Scientist: The target is a DUF2846 domain-containing protein from Variovorax boronicumulans, possibly just one domain of it. The site spans strands and loops, mixing charged side chains with hydrophobic patches. Our binder is an antibody Fv, numbered sequentially along each chain.

Target: MTALAGLVLVGCSATGPQFKPVSLGLDEGAVVYVYRNDQFKNSAMSVPVLVDENLVGKLANSGYLAIPVTQGQHLVRLDLKEYRGFAGVPLQAQRGESIYLRLDSSYVESGAVGTRSFRLTRLPEALASPEIALTKDSK

Starting design: VH: EVQLQESGPSLVKPSQTLSLTCSVTGDSNNGYRLSWIRKFPGNKLEYMGYIITEELIGYHPSLKSRISITRDTSKNQYYLQLNSVTTEDTATYYCARGQMDYWGQGTSVTVSS VL: DIVLTQSPATLSVTPGDSVSLSCRASQSVSILLHWYQQKSHESPRLLIKYTNVLESGIPSRFSGSGSGTDFTLSINSVETEDFGMYFCQQSYDGLWTFGGGTKLEIK

Structure prediction before any mutation:
Amino acid sequence: MTALAGLVLVGCSATGPQFKPVSLGLDEGAVVYVYRNDQFKNSAMSVPVLVDENLVGKLANSGYLAIPVTQGQHLVRLDLKEYRGFAGVPLQAQRGESIYLRLDSSYVESGAVGTRSFRLTRLPEALASPEIALTKDSK
Amino acid sequence: EVQLQESGPSLVKPSQTLSLTCSVTGDSNNGYRLSWIRKFPGNKLEYMGYIITEELIGYHPSLKSRISITRDTSKNQYYLQLNSVTTEDTATYYCARGQMDYWGQGTSVTVSS
Amino acid sequence: DIVLTQSPATLSVTPGDSVSLSCRASQSVSILLHWYQQKSHESPRLLIKYTNVLESGIPSRFSGSGSGTDFTLSINSVETEDFGMYFCQQSYDGLWTFGGGTKLEIK
């Protein structure tokens, strides 16, 4: 018997199906993918993601969300209620476009207290594809 | 088409609790931000607070000790409670959805003895 | 909280004039600044989102500009239906705030 019974962290990592691109037909819209690499330091947290102030899901460690949006201006942001600052990306979505946003997190110790911060970064498909392929649907 | 409508009393006595309901029709509002805003005499707007889910609620610091925003998703209704009102709470109260691109018509509330 | 200061408080103009309304933020709000119109006995109406994106159905005589702390709403050739209150609003942090408003009135 290992001590792993007290270390089960699976509830914080995504458990859905492996990444699969979404084909949404061209209803004058785009698909926004928001994903998160495996980051052990932050695996205990699911991060709420909003599009145009609509909660579209909570992004777990090693997870992704696929979010259809209409053509035009959108805001994709994290809800950081008690965290400092703003973490979001304004987007101009083009019809038929696939947009990739990576959630990065960091933990910085300052004296006796650590500070956690989050950032969304838009990436080209070529850089995002190998990373998002390793993620699971975060619901 | 999404529509919002505020309802509640038009007259409330000082020290009582103001209770308002925002009813949303035309679509489920689950997951959308629902905001409460009030307009004072003199045309000043105050953002009072919001709810997205029971875990995602925010209040204006000046109201934090006496405001509560809740919802009933099965009825597609949102509720504002403001405790211990004074005449300074006399205003027109609005609910708004999302990026505040949808607003209710507003409900006028007078706090008077 | 983030304070938005609008100027002027009142702007008296003749229909056909072009005008600019100012909104200044106490700290940077990036491009997350929005403009609303409120006419008498009506609810506020979103005009411009994200500094310069015109909401559907809003006339093209309205435009917005700025970034960071300094923002402007411009109305090219004011029409009689444009008179009323104008508010800016920021969505940069979780506590959204409105400016004090500018009243656009007929001279």

How does it sit?

Colleague: Heavy G31 and R33 make backbone hydrogen bonds with target L55 and E53, and R33 adds a salt bridge to E53. The light chain covers target Q73, L75, F86 and P90. These structures, like every change in binding we discuss, come from computation and not from measurement.

Scientist: What does heavy T53L + light I31L do?

Colleague: It is predicted to weaken binding greatly, so the starting design remains the incumbent. Heavy T53 only grazes target L55, while light I31 rests on target P90. The mutant has no reliable pose, leaving the cause unclear.

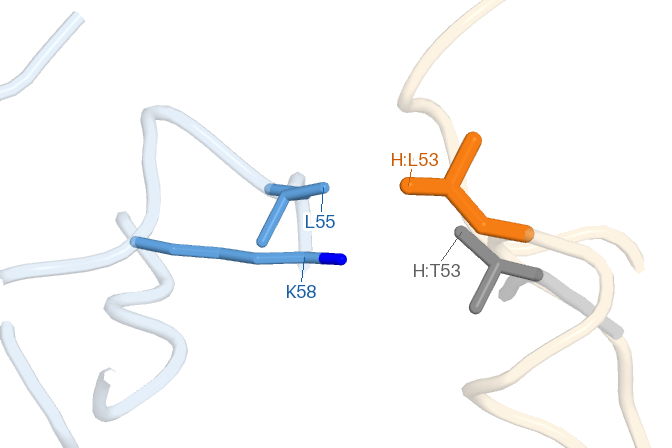
Heavy T53L near target L55 and K58, with the old side chain gray, the new one orange and target residues blue. Dashes in these pictures mark polar contacts in a single prediction; the text goes by what most predictions agree on, which may be fewer bonds.

Scientist: And light G94N + W96F?

Colleague: A predicted gain, and this mutant becomes the incumbent. Light G94 has no lasting contact, but asparagine hydrogen-bonds to target R77 and D79. An amide both donates and accepts, which may suit these oppositely charged partners. Light F96 lies against target E53, as tryptophan does. Heavy Y50 also gains a hydrogen bond to target D79, though heavy L56 leaves target L55. Neither swap can take sole credit.

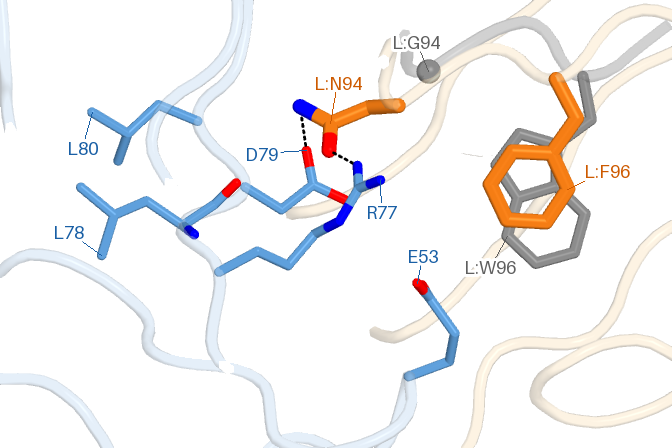
Light G94N + W96F with target E53, R77, L78, D79 and L80.

Scientist: How about heavy Y50F + G98L?

Colleague: Affinity is expected to fall sharply. Phenylalanine lacks the hydroxyl that heavy Y50 offers target D79, and leucine adds bulk where heavy G98 skims target E53. Either could matter, but no dependable pose emerges.

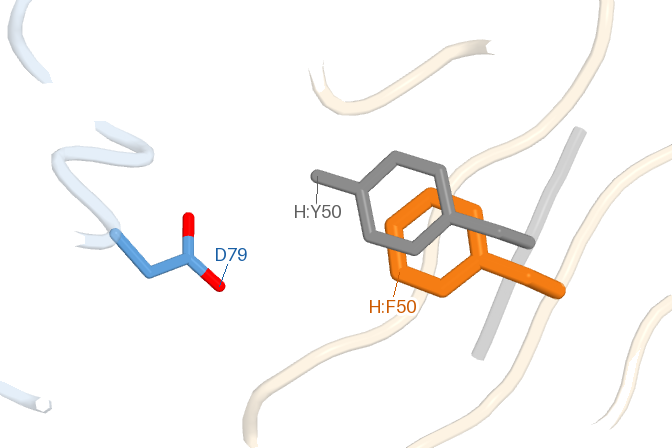
Heavy Y50F beside target D79.

Scientist: Heavy Q99H + light I31F?

Colleague: That is a large predicted loss. Light F31 reaches target L75 as well as P90, but heavy H99 hardly meets target D52 and E53, where glutamine packs. Heavy Y50 also loses target D79. The extra aromatic contact apparently cannot compensate.

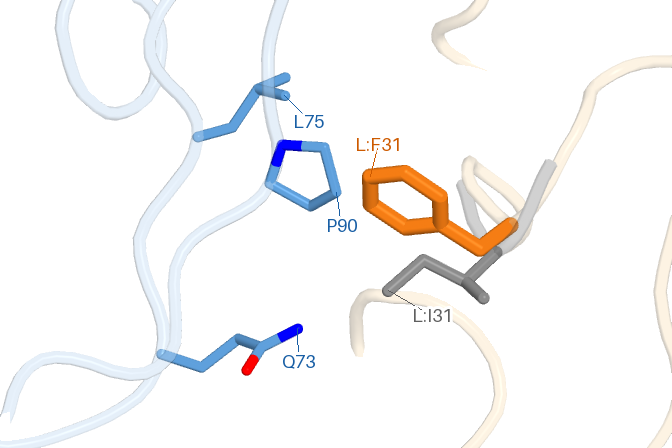
Light I31F with target Q73, L75 and P90.

Scientist: What happens with heavy Q99D + light S91W?

Colleague: Binding is predicted to weaken severely. Aspartate puts a short acid by target D52 and E53, and tryptophan might crowd the spot where light S91 makes a backbone hydrogen bond with target R77. Without a trustworthy pose, both are guesses.

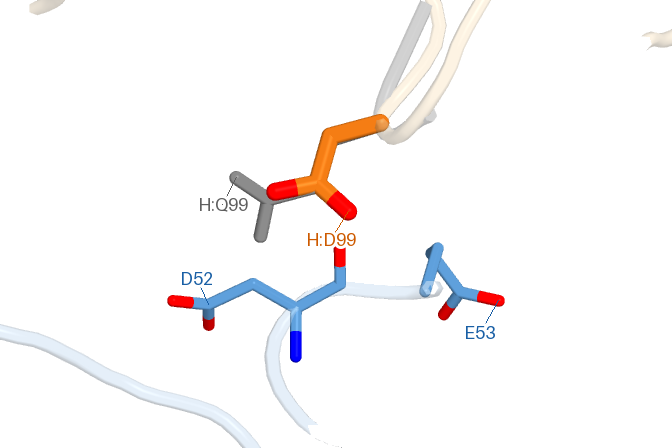
Heavy Q99D, laid onto the earlier design's pose, with target D52 and E53.

Scientist: Take heavy G31N + light S30D.

Colleague: This pair is expected to enhance affinity, and it joins the incumbent. Heavy N31 keeps glycine's backbone bond to target L55 and adds packing against it, while heavy N29 gains a hydrogen bond to target N54. Light residue 30 only brushes target P90 either way. A snugger heavy CDR1 is the plausible reason, though the swaps are not separated.

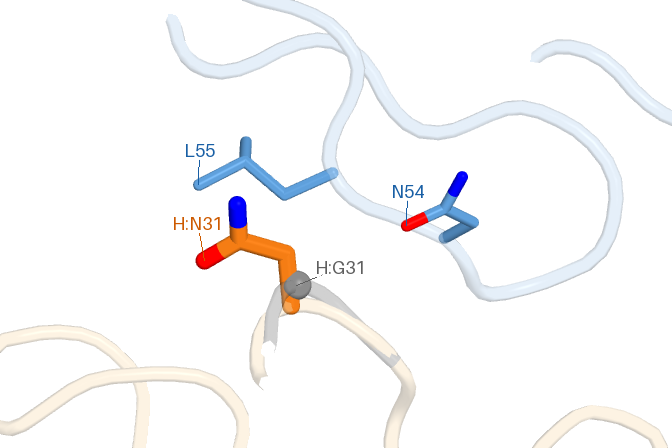
Heavy G31N with target N54 and L55.

Scientist: What of heavy Q99E + light I31V?

Colleague: Predicted binding is essentially unchanged, so the incumbent stays. Heavy E99 adds packing on target E53 but brings its charge near target D52, and heavy N29 loses its hydrogen bond. Light V31 still covers target P90. Negative charge alone therefore seems unlikely to explain the Q99D mutant.

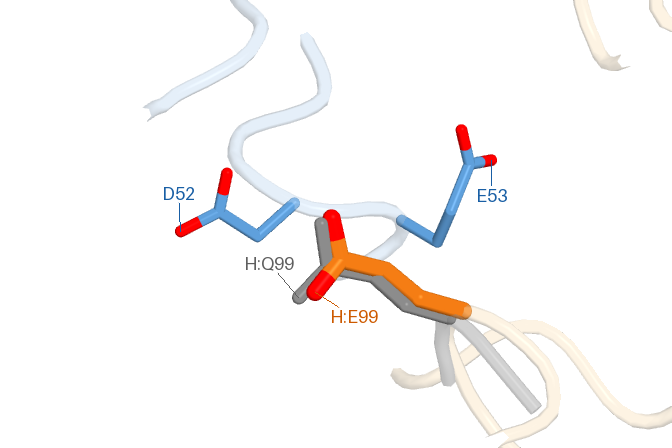
Heavy Q99E beside target D52 and E53.

Scientist: Heavy R33K + L56E?

Colleague: The prediction is a steep loss. Lysine preserves arginine's contacts with target E53. Heavy L56 packs against target P48 and D79, whereas glutamate keeps P48, forms salt bridges with target K58 and K81, and sits close to the acidic D79. Light N94 stops packing on that residue too. Repulsion there may outweigh the new bridges, though R33K could contribute.

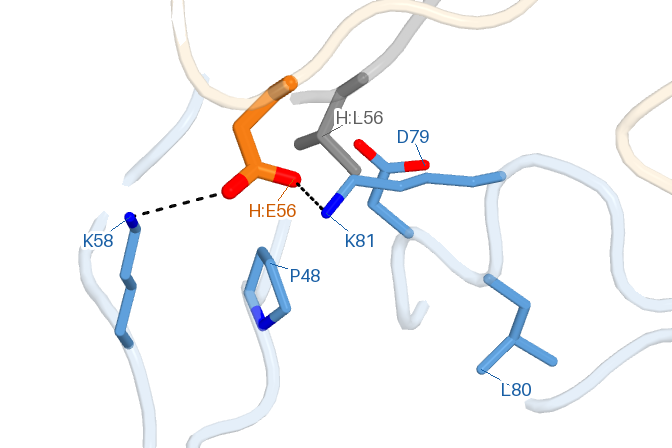
Heavy L56E among target P48, K58, D79, L80 and K81.

Scientist: And light S91N + Y92N?

Colleague: Affinity is expected to hold about level, and neither swap is kept. Light N91 retains the backbone bond to target R77. Light N92 gives up the ring's packing on target F86, but light D93 gains a backbone bond to target R77, perhaps offsetting that.

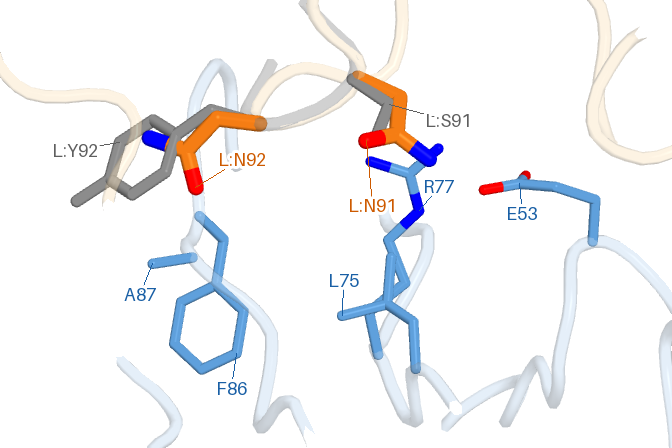
Light S91N + Y92N with target E53, L75, R77, F86 and A87.

Scientist: How does heavy L56R + G98V fare?

Colleague: It is predicted to weaken binding substantially. Heavy R56 forms a salt bridge with target D79 but abandons target P48, and heavy V98 finds no stable partner. Heavy Y32 comes off target N54, heavy Y50 loses its bond to target D79, and light S91 its bond to target R77. Complementary charge seems a poor trade for that network.

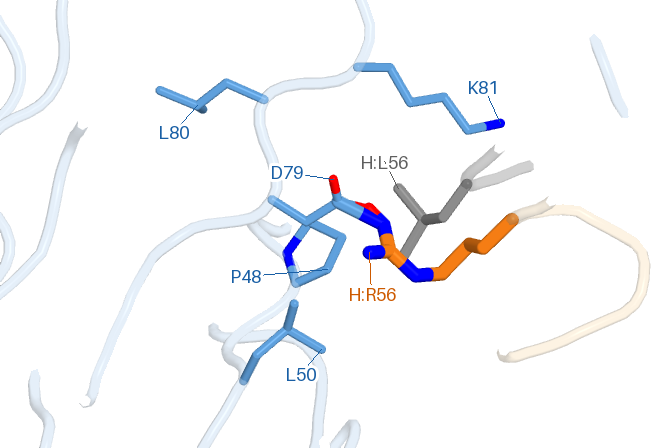
Heavy L56R with target P48, L50, D79, L80 and K81.

Scientist: Light L32F + N94D?

Colleague: That is expected to reduce affinity. Light F32 adds target P90 to leucine's contacts with target L75 and F86. But light N94 bonds to target R77, D79 and the L78 backbone, while aspartate makes a salt bridge with R77 and faces like charge at D79. The heavy Y50 and light S91 bonds vanish again. I suspect the loss of the amide's donor group.

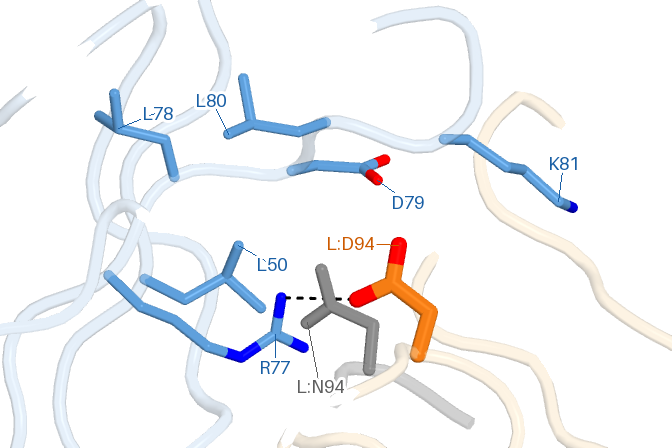
Light N94D with target L50, R77, L78, D79, L80 and K81.

Scientist: What about heavy G98V + light L32S?

Colleague: A major predicted loss. Serine loses leucine's hydrophobic contact with target L75 and F86. Heavy V98 again has no steady partner, and heavy Y32 and Q99 come off target N54 and D52. Both valine mutants do badly, hinting at limited room, but each carries another suspect.

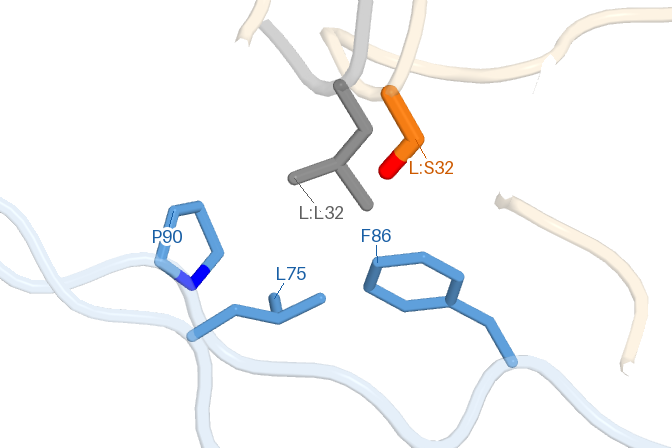
Light L32S with target L75, F86 and P90.

Scientist: Light Y50I + L95V?

Colleague: No real change is predicted, so the incumbent stands. Light Y50 hydrogen-bonds to target D52 and the L75 backbone, and lies along target Q73, H74 and L75. Isoleucine just packs on target Q73 and P90. Light residue 95 makes no regular contact in either form. New packing by heavy L56 on target L55 and light Y92 on target G85 may compensate.

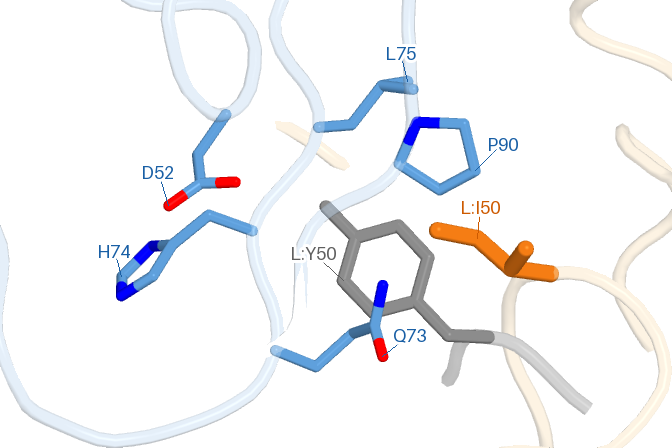
Light Y50I with target D52, Q73, H74, L75 and P90.

Scientist: And heavy Y50S + light I31S?

Colleague: Binding is predicted to weaken. Heavy S50 has a hydroxyl but is presumably too short to reach target D79 as tyrosine does. Light S31 scarcely contacts target P90, and heavy R33 and light N94 each lose some packing.

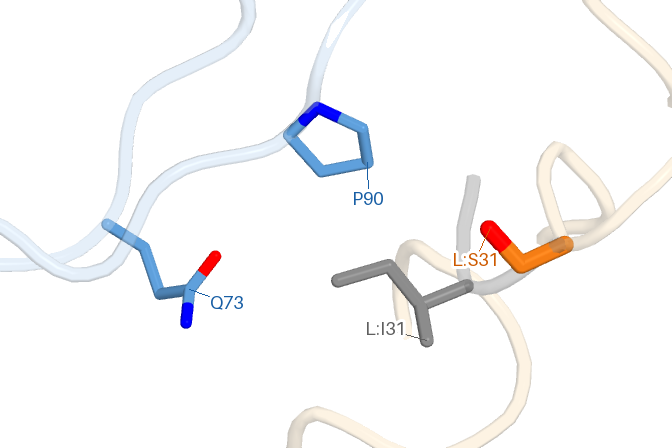
Light I31S near target Q73 and P90.

Scientist: Heavy G98A + light Y50L?

Colleague: Expected affinity is much the same, and the incumbent is retained. Heavy A98 grazes target D52, E53 and N54, while heavy N29 and Y32 lose target N54. Of light Y50's contacts, leucine keeps only target Q73. The contacts don't explain why this costs so little.

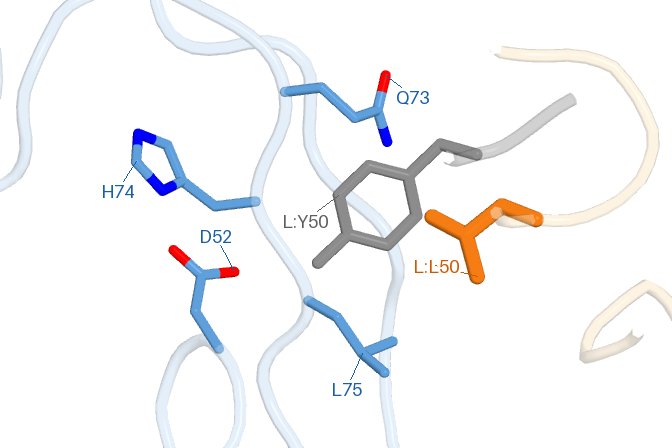
Light Y50L with target D52, Q73, H74 and L75.

Scientist: What comes of heavy N31D + E55Y?

Colleague: A predicted loss. Heavy D31 keeps the backbone bond to target L55 but no longer packs on it. Heavy E55 is only marginally in touch with target K81, and tyrosine settles on nothing. Reduced packing or altered charge could be responsible.

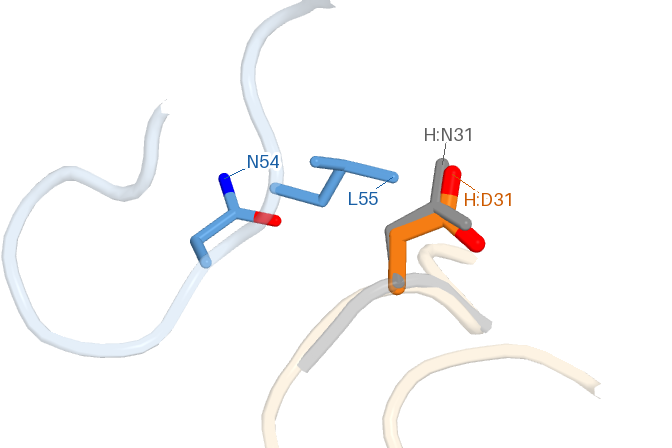
Heavy N31D beside target N54 and L55.

Scientist: Which design comes out best overall?

Colleague: The one carrying heavy G31N and light S30D + G94N + W96F. It is predicted to bind far more strongly than the start, with a confidently modelled interface.

Final design: VH: EVQLQESGPSLVKPSQTLSLTCSVTGDSNNNYRLSWIRKFPGNKLEYMGYIITEELIGYHPSLKSRISITRDTSKNQYYLQLNSVTTEDTATYYCARGQMDYWGQGTSVTVSS VL: DIVLTQSPATLSVTPGDSVSLSCRASQSVDILLHWYQQKSHESPRLLIKYTNVLESGIPSRFSGSGSGTDFTLSINSVETEDFGMYFCQQSYDNLFTFGGGTKLEIK

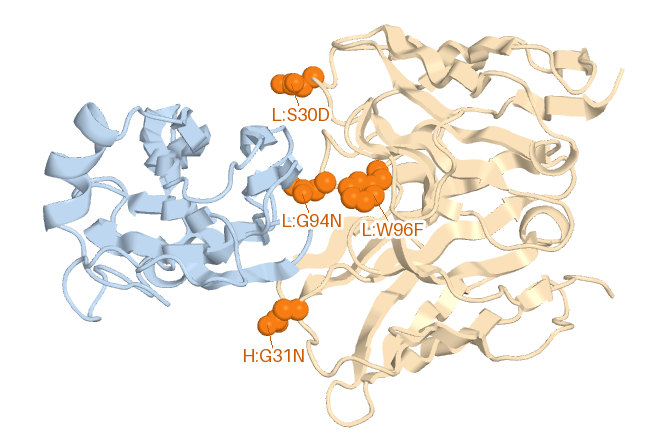
The final complex, with the target pale blue, the binder pale orange and side chains that differ from the start as orange spheres.

Scientist: So what does this target want?

Colleague: The predictions favor neutral hydrogen bonding around target R77 and D79, from an amide at light 94 and a tyrosine at heavy 50. Along target E53 to L55, they favor backbone pairing, with asparagine at heavy 31 and arginine retained at heavy 33. Hydrophobic side chains suit heavy 56 against target P48, light 31 against target P90, and light 32 against target L75 and F86. Light 50 and 92 look more forgiving.

Since every mutant pairs two swaps, the cautions are inferences. Avoid charge at heavy 56 or light 94, even when it offers a salt bridge, along with serine at light 31 or 32 and anything larger than alanine at heavy 98.